# Antibody variants against a Phytoplasma DUF2963 protein

The surface covered by the binder, an antibody Fv, spanned several strands and adjoining loops of a DUF2963 domain-containing protein from Phytoplasma. The strands presented isoleucines, tyrosines and lysines, and the loops added a mixture of charged, polar and hydrophobic residues.

Target sequence: MTKKIMYKADDKTIDFIVEYNDKGQRIKEIDYKPDGKTIHYISEFNDKGQKIKEITYYPNGKTIHYISEFNDKGQMIKEIFYCIDGETIDCIEEFNDKGRIIKKIIYRYENKN

Starting design: VH: EVQLEQSGAELMKPGASVKISCKATGYDYDDNPIEWIKQRPGHSLEWIGEIKLSDGDTYYNEKVKGKVTFTADASSNTAYMQLSSLTSEDSAVYYCARFYEGTIYWGQGTTLTVSS VL: DIELTQSPATLSVTPGDSVSLSCRASQSVIIPLHWYQQKSHESPRLLIKYASLRDSGIPSRFSGSGSGTDFTLSINSVETEDFGVYFCQQRLLPPKTFGGGTKLDIK

Structure prediction before any mutation:
């Protein structure tokens, strides 16, 4: 398991960080905003080098805004949106092989005591 | 920097009441609740409920209704859990926890021993 | 309530072995399924959040997978510091229930 930091042209500002498995295949990538300090998204890859999940953050770079899941053809199949608190699920959308929404689930609000 | 500090261990007799505190420090702005979790020796973690420090809004696990009362002091960033009518079944370590900025912080735990 | 069933209850291994721990939910949790490590006399420590994302500072030998009702925590090449109890928790709906735990013992 190895980790490499990739820099922008100035050789100081982080562009992205990549993690590799023991076979030298990319398994995770952390992509930063232009400031090189705020996380924009994190991508996860299968053993064929295909993206299978992407976690996109709110502008603060600390709370998750939505998570995207992809099939083995690189097509988005599901997207999970969170409220600004980064924990309450707002909705989930599922997609067909043409990129059209085929299902949308809005989460039920809990009763208060 | 960011931490939850709990009150110290308690040794109590059956039938008494006890109040455990959890103070949140190092947080800027946050409306995420303080959560309470029970763990009896050799048992799993049991989620008891939660309270928002900002307005005192609570949620209780139905299994603990009548046993547990949450209160909060927003000025000191402190949540309290009171357990009433103590029995040996209440002997446990009690944790507070809080989701903040994409992760979960835990208090150090408060050991409650109820002995006859 | 969403019930979480962890298996096995105990797993005895030698350092260097790779292991997988199971967490099964009574209904779909979708993704907010988290994994914790608890060592004796310590608070739980968050390892994996949202089924597959490592929390900050967690070694890469820990990984998580699954969605819906079936979730797995994997530890590649167990180290002596990894022995303890592992819990899953769902945070989709309150009560935010935990599984019964899997004890990872040295053999």
């Amino acid at each position: 398991m190895t980790k490499k930091i990739m820099y922008k042209a100035d050789d100081k500002t982080i562009d992205f960080i990549v993690e590799y498995n023991d076979k030298g295949q990319r398994i995770k990538e952390i992509d930063y905003k232009p400031d090189g300090k705020t996380i924009h998204y994190i991508s996860e890859f299968n053993d064929k080098g295909q993206k299978i999940k992407e976690i996109t953050y709110y502008p603060n770079g600390k709370t998750i805004h939505y998570i995207s899941e992809f099939n083995d053809k690189g097509q988005m199949i599901k997207e999970i949106f969170y409220c600004i608190d980064g924990e309450t699920i707002d909705c989930i959308e599922e997609f067909n092989d043409k990129g059209r929404i085929i299902k949308k689930i809005i989460y039920r609000y809990e009763n208060k005591n | 920097e960011v931490q939850l500090e709990q009150s110290g261990a308690e040794l109590m007799k059956p039938g008494a009441s006890v109040k455990i505190s959890c103070k949140a420090t190092g947080y800027d702005y946050d409306d995420n609740p303080i959560e309470w979790i029970k763990q009896r020796p050799g048992h799993s973690l049991e989620w008891i409920g939660e309270i928002k420090l900002s307005d005192g809004d609570t949620y209780y696990n139905e299994k603990v209704k009548g046993k547990v009362t949450f209160t909060a002091d927003a000025s000191s960033n402190t949540a309290y859990m009171q357990l009433s009518s103590l029995t040996s079944e209440d002997s446990a370590v009690y944790y507070c926890a809080r989701f903040y900025e994409g992760t979960i912080y835990w208090g150090q735990g408060t050991t409650l021993t109820v002995s006859s | 309530d969403i019930e979480l069933t962890q298996s096995p209850a105990t797993l005895s291994v030698t350092p260097g072995d790779s292991v997988s721990l199971s967490c099964r939910a009574s209904q779909s949790v979708i993704i907010p399924l988290h994994w914790y490590q608890q060592k004796s006399h310590e608070s739980p420590r968050l390892l994996i959040k949202y089924a597959s994302l490592r929390d900050s500072g967690i070694p890469s030998r820990f990984s998580g997978s699954g969605s819906g009702t079936d979730f797995t925590l994997s530890i590649n090449s167990v180290e002596t510091e990894d022995f303890g109890v592992y819990f899953c928790q769902q945070r989709l709906l309150p009560p935010k229930t935990f599984g019964g735990g899997t004890k990872l013992d040295i053999k």

All structures and outcomes described here were computed, and none was confirmed by experiment. Binder residues carry the prefix H: or L: for the heavy or light chain, and target residues have no prefix. Numbering is sequential along each chain and follows no antibody scheme. Each step was made on the best design up to that point, called the baseline, and compared with it.

## 1. L:I31->D

The change L:I31->D in CDR-L1 was predicted to improve binding and became the baseline. The starting design could not be placed reliably on the target. In the variant, the aspartate formed a salt bridge with K53 and rested against I80, although it also lay near the acidic E69. A short, charged side chain may have helped define a position on this mixed surface.

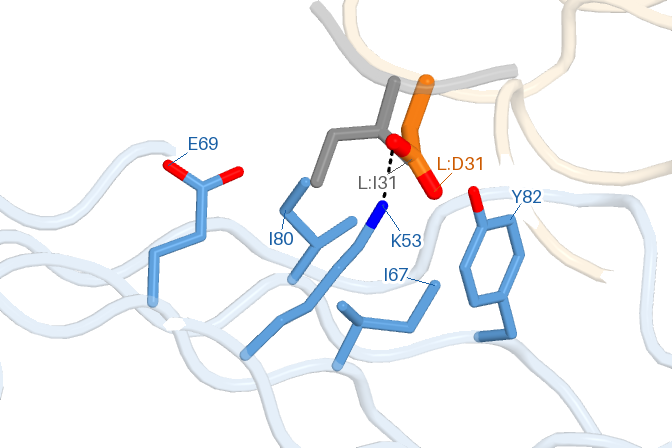
L:I31->D beside K53, I67, E69, I80 and Y82, with the old side chain in gray, the new one in orange and target residues in blue. Dashes in these pictures mark polar contacts in a single prediction; the text goes by what most predictions agree on, which may be fewer bonds.

## 2. L:S52->I

With L:S52->I in CDR-L2, the design ranked worse and was set aside. The serine had made a hydrogen bond to K53, and the variant had no dependable binding mode. An isoleucine side chain cannot form that bond, which suggested that a small polar group suited the site beside the lysine.

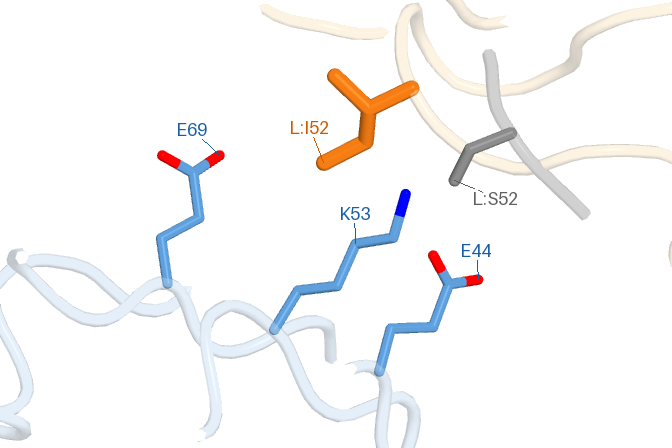
L:S52->I with target residues E44, K53 and E69.

## 3. L:P32->L

L:P32->L in CDR-L1 was predicted to be beneficial and was carried forward. The proline had only grazed Y82, whereas the leucine lay against both Y82 and I89, probably covering this hydrophobic patch more fully. The binder also shifted. L:D31 was no longer close to E69, and contacts of L:S60 with M1 and L:L92 with I89 disappeared. Relief of charge repulsion may therefore have contributed.

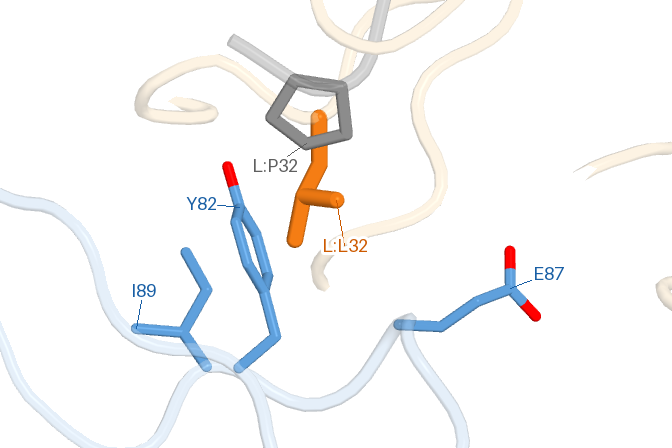
L:P32->L with target residues Y82, E87 and I89.

## 4. H:D30->T/L:L53->I/L:R91->K

The combination H:D30->T/L:L53->I/L:R91->K ranked better and became the baseline. In CDR-L2, L:I53 kept the leucine's contact with I55 and also reached I67. In CDR-L3, L:K91 preserved the arginine's salt bridge to E87. Neither residue at H:30 engaged the target consistently, but nearby H:N32 gained a hydrogen bond to E87. The broader packing and the new bond were both plausible contributors, and no single change could be credited.

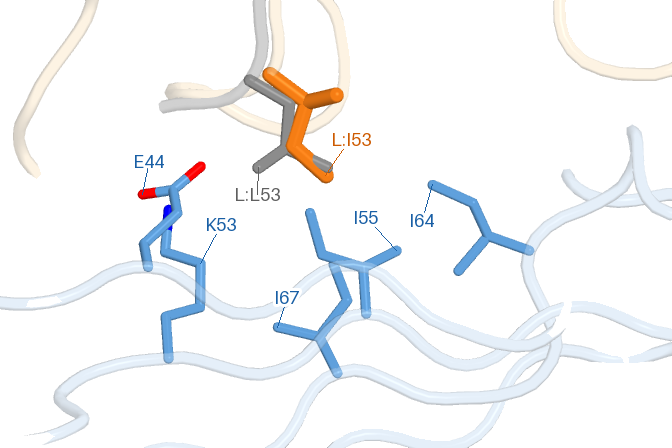
L:L53->I with target residues E44, K53, I55, I64 and I67.

## 5. H:D28->T

Predicted binding was essentially unchanged by H:D28->T, and the baseline was retained. This CDR-H1 position made no persistent contact as either aspartate or threonine, so its charge appeared to matter little.

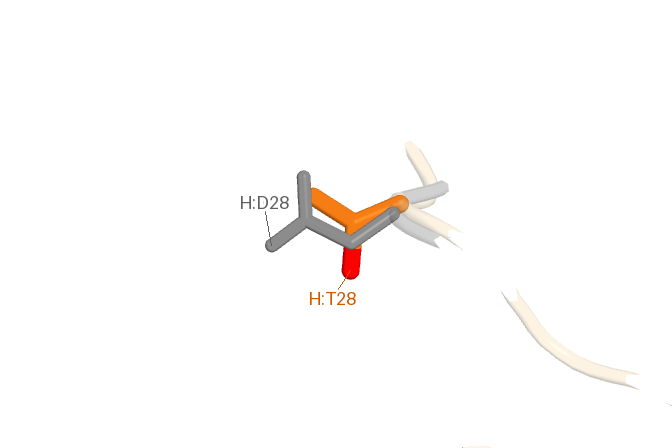
H:D28->T, with no target residue close enough to be drawn.

## 6. L:D31->Y

L:D31->Y was predicted to impair binding severely and was rejected. In the baseline at this stage, the aspartate touched I80 and made a hydrogen bond to Y82. The tyrosine spread across K53, I67, E69 and I80 and bonded to E69 instead. Its neighbour L:I30 left I92 and Y107 for I80, L:Y50 lost I67, and L:R54 gained a salt bridge with E19. The large ring seemed to make its own contacts at the expense of the surrounding fit.

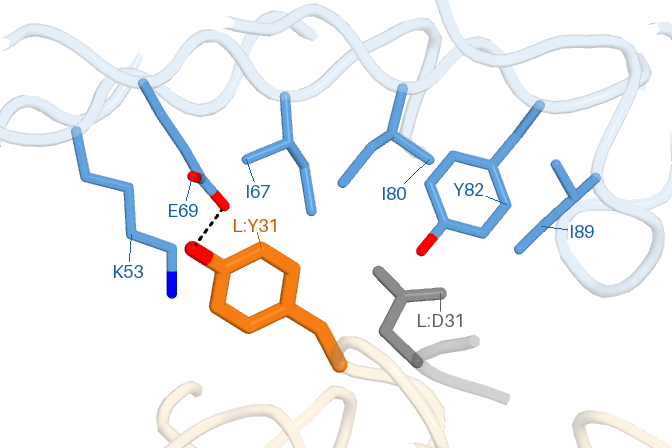
L:D31->Y with target residues K53, I67, E69, I80, Y82 and I89.

## 7. H:K52->R

The CDR-H2 change H:K52->R was predicted to be neutral and was not kept. The lysine had merely brushed Y109, and the arginine found no stable partner. Exchanging positive side chains at the rim apparently cost little.

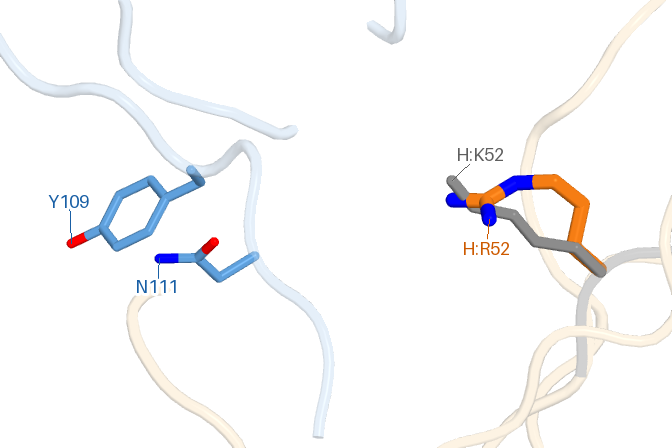
H:K52->R with target residues Y109 and N111.

## 8. H:Y29->F/H:D55->N/L:L93->I

Predicted binding was greatly reduced by H:Y29->F/H:D55->N/L:L93->I, so the baseline stood. None of the original residues had held a lasting target contact. H:F29 still made none, H:N55 in CDR-H2 formed a backbone hydrogen bond with N111, and L:I93 in CDR-L3 lightly touched I89. The binder shifted, and both L:Y50 and L:I53 lost I67. That loss may have outweighed the new contacts, but it could not be traced to one change.

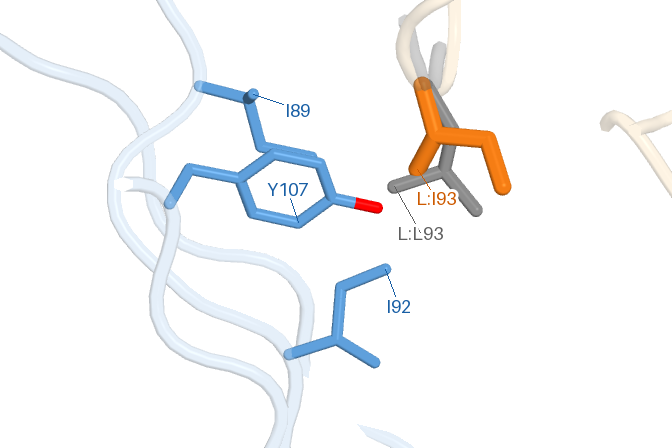
L:L93->I with target residues I89, I92 and Y107, the old binder superimposed on the new pose.

## 9. L:L32->M

The L:L32->M variant ranked about level with the baseline, and leucine was retained. Methionine preserved the contacts with Y82 and I89 and extended to E87, without evident benefit. Either aliphatic side chain seemed able to cover the patch that proline had hardly reached.

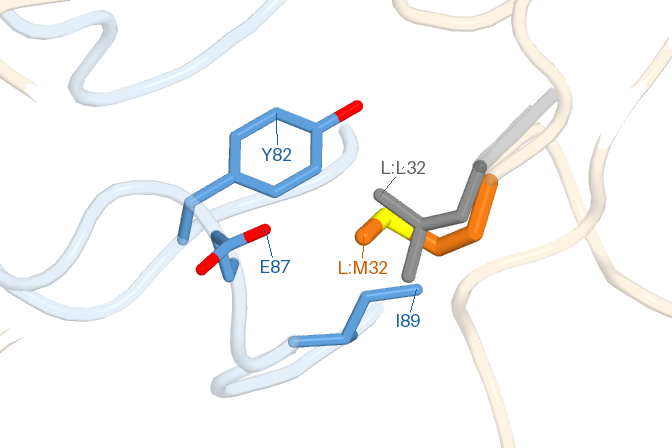
L:L32->M with target residues Y82, E87 and I89.

## 10. H:K52->R/H:D55->N/L:P94->R

Together, H:K52->R/H:D55->N/L:P94->R left predicted binding about unchanged and were not adopted. The faint contact of H:K52 with Y109 vanished, and none of the new residues in CDR-H2 or CDR-L3 settled against the target. The tolerance of H:D55->N here made it less likely to have been the sole cause of the decline in step 8.

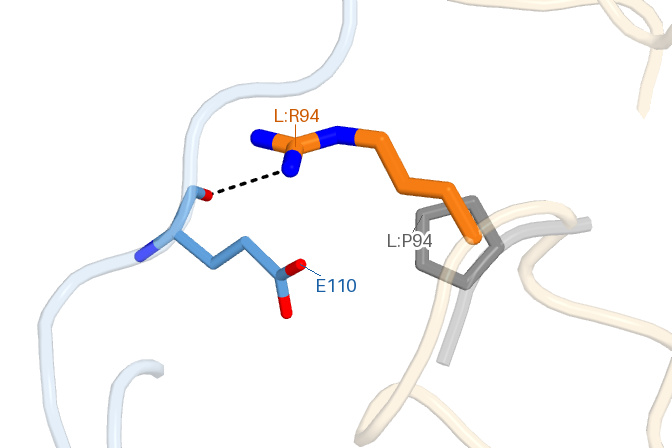
L:P94->R with target residue E110.

## 11. L:R54->S

L:R54->S in CDR-L2 was predicted to be neutral, leaving the baseline in place. The arginine had been close to K28, another positive residue, while the serine made no regular contact. Removing this pairing brought no gain, perhaps because flexible side chains in water can soften such repulsion.

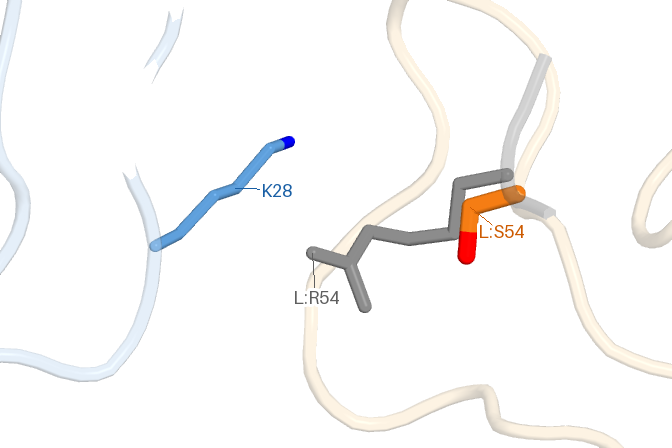
L:R54->S with target residue K28.

## 12. H:F99->A/L:D31->L/L:I53->K

The set H:F99->A/L:D31->L/L:I53->K was predicted to be strongly deleterious and was discarded. No reliable pose remained, so only the former contacts could guide interpretation. Alanine removed the CDR-H3 ring that had lain along D85, G86 and E87. Leucine could not reproduce the hydrogen bond from L:D31 to Y82, and lysine put a charge where L:I53 had met I55 and I67. Any of these could have harmed the fit.

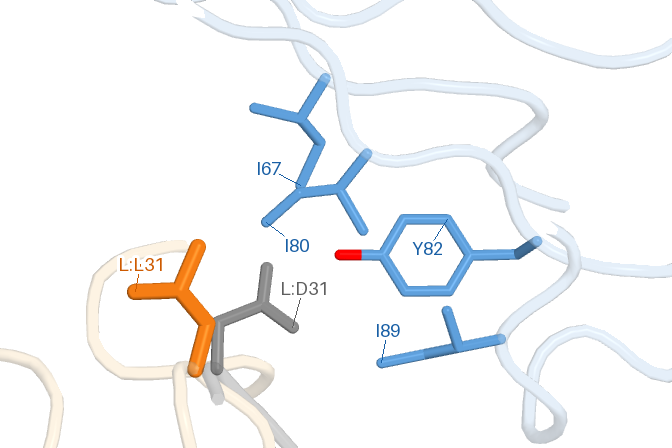
L:D31->L with target residues I67, I80, Y82 and I89, the variant superimposed on the earlier design's pose.

## 13. L:D31->M

On its own, L:D31->M ranked far worse and was dropped. Methionine contacted K53 and I67 in place of the aspartate's contact with I80 and bond to Y82. Meanwhile, L:Y50 and L:I53 both lost I67. As with tyrosine, a longer side chain appeared to compete with CDR-L2 for this isoleucine while giving up a useful polar interaction.

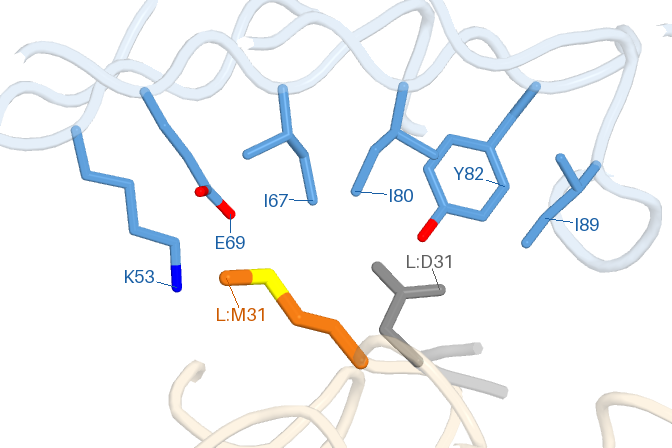
L:D31->M with target residues K53, I67, E69, I80, Y82 and I89.

## 14. H:K52->L/H:E101->A/L:L32->Y

H:K52->L/H:E101->A/L:L32->Y was predicted to diminish binding sharply and was not carried forward. The variant could not be positioned with confidence. H:K52 had been marginal, but H:E101 in CDR-H3 had lain against K62 and formed a salt bridge that alanine could not replace. Tyrosine might also have been too bulky for the place of L:L32 beside Y82 and I89. The step did not separate these possibilities.

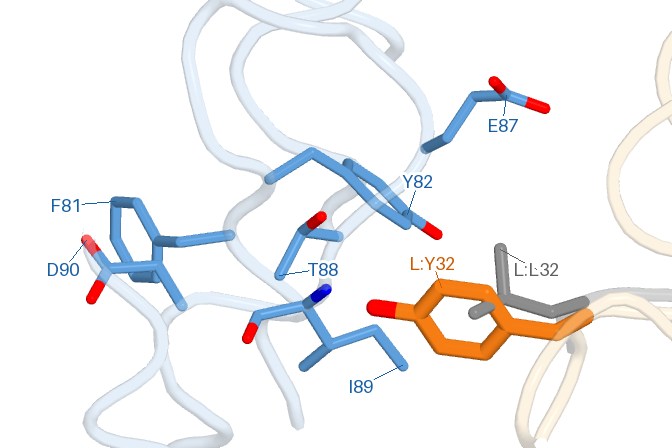
L:L32->Y with target residues F81, Y82, E87, T88, I89 and D90, the variant superimposed on the earlier design's pose.

## 15. H:G102->A/L:D31->N/L:S52->Q

With H:G102->A/L:D31->N/L:S52->Q, predicted binding was greatly reduced and the baseline was kept. Although each change was chemically modest, no well-defined complex emerged. Alanine added a methyl group and restricted the backbone where H:G102 had skimmed K62 and T63. Asparagine removed the charge from the residue bonded to Y82, and glutamine lengthened the one bonded to K53. These sites may have required precise geometry or charge, but their individual shares were unresolved.

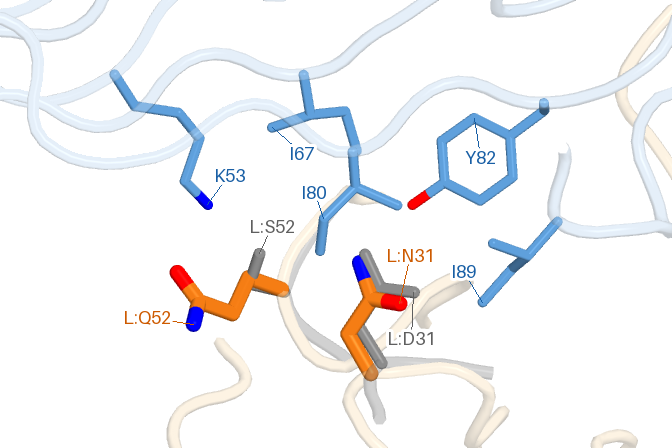
L:D31->N/L:S52->Q with target residues K53, I67, I80, Y82 and I89, the variant superimposed on the earlier design's pose.

## 16. H:D57->E

H:D57->E in CDR-H2 ranked about the same as the baseline and was not adopted. The change lengthened the side chain while preserving its charge, and neither version maintained contact with the target.

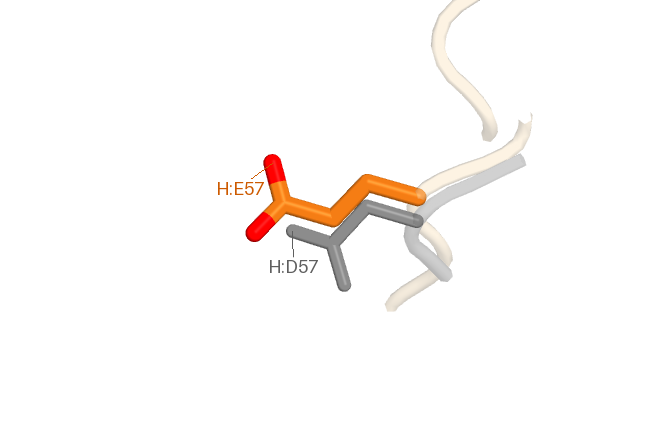
H:D57->E, with no target residue near enough to be shown.

## 17. H:E35->R

The charge reversal H:E35->R in CDR-H1 was predicted to impair binding, and glutamate was retained. The glutamate had sat near the similarly charged E87, and arginine turned that pairing into a salt bridge. However, H:N32 lost its hydrogen bond to E87. Since E87 had already been paired with H:N32 and L:K91, the arginine may have disturbed an arrangement worth more than the new attraction.

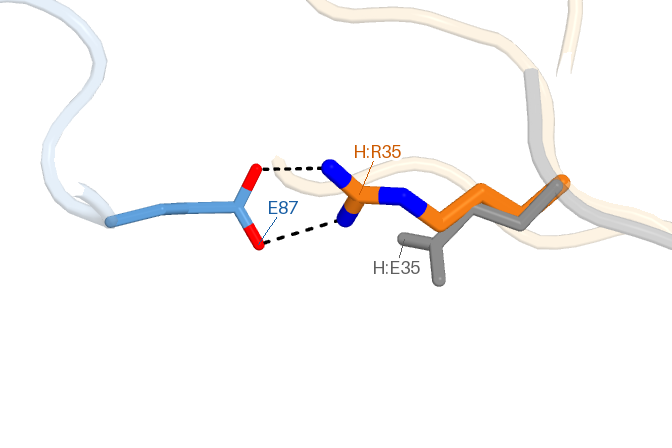
H:E35->R with target residue E87.

## 18. H:N32->F/L:I30->R/L:L32->F

The variant H:N32->F/L:I30->R/L:L32->F ranked worse and did not replace the baseline. It adopted a different pose. H:N32 had bonded to E87 and the backbone of D85, whereas H:F32 lay against C83, T88, Y107 and R108. L:I30 had covered I89, I92 and Y107, while L:R30 formed a hydrogen bond to Y66 and a salt bridge with E79. L:F32 met F81 and C91 instead of Y82 and I89. The new interface apparently did not compensate for the old one, though no change could be singled out.

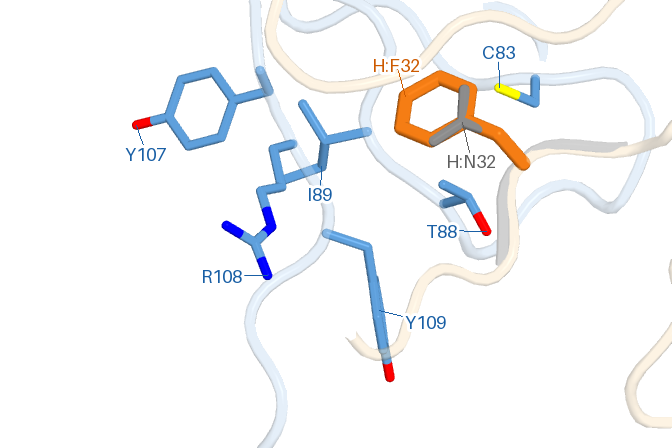
H:N32->F with target residues C83, T88, I89, Y107, R108 and Y109, the old binder superimposed on the new pose.

## Final design and target preferences

The best design was the baseline established in step 4, carrying H:D30->T/L:I31->D/L:P32->L/L:L53->I/L:R91->K. It ranked far better than the start, and its interface was predicted with moderate confidence.

Final design: VH: EVQLEQSGAELMKPGASVKISCKATGYDYTDNPIEWIKQRPGHSLEWIGEIKLSDGDTYYNEKVKGKVTFTADASSNTAYMQLSSLTSEDSAVYYCARFYEGTIYWGQGTTLTVSS VL: DIELTQSPATLSVTPGDSVSLSCRASQSVIDLLHWYQQKSHESPRLLIKYASIRDSGIPSRFSGSGSGTDFTLSINSVETEDFGVYFCQQKLLPPKTFGGGTKLDIK

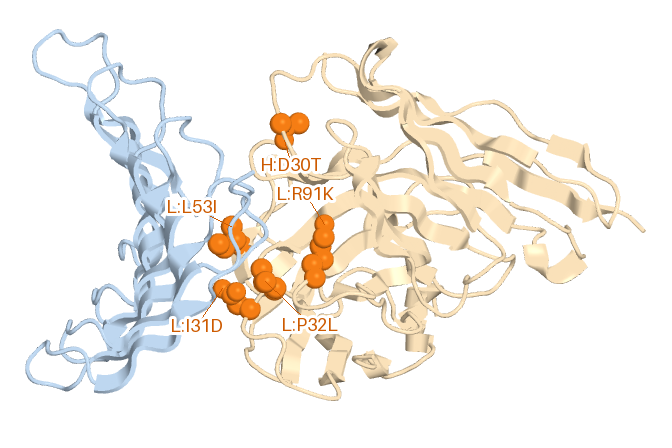
The whole final complex, with the target in pale blue, the binder in pale orange and side chains that differ from the start as orange spheres.

The predictions favored hydrophobic coverage of the target's isoleucines and tyrosines by the light chain. L:I30 covered I89, I92 and Y107, and L:I53 covered I55 and I67. L:Y50 lay over I64, I67 and Y82 and bonded to the backbone of G86. At L:32, leucine or methionine suited Y82 and I89. Among these contacts, short polar residues were preferred: aspartate at L:31 for Y82 and serine at L:52 for K53. Single changes directly supported the preferences at L:31, L:32 and L:52.

On the target's loops, the favored design placed the ring of H:F99 along D85 to E87, offered E87 a hydrogen bond from H:N32 and a positive charge at L:91, and paired the acidic H:E101 with K62. These roles were inferred from contacts and combined changes.

The predictions argued against hydrophobic or bulky residues at L:31, isoleucine at L:52, arginine at H:35, and changes that drew CDR-L2 away from I67. Aromatic residues at L:32 remained suspect but were never tested alone. Neither removing like-charge pairings nor making single changes outside the interface improved predicted binding.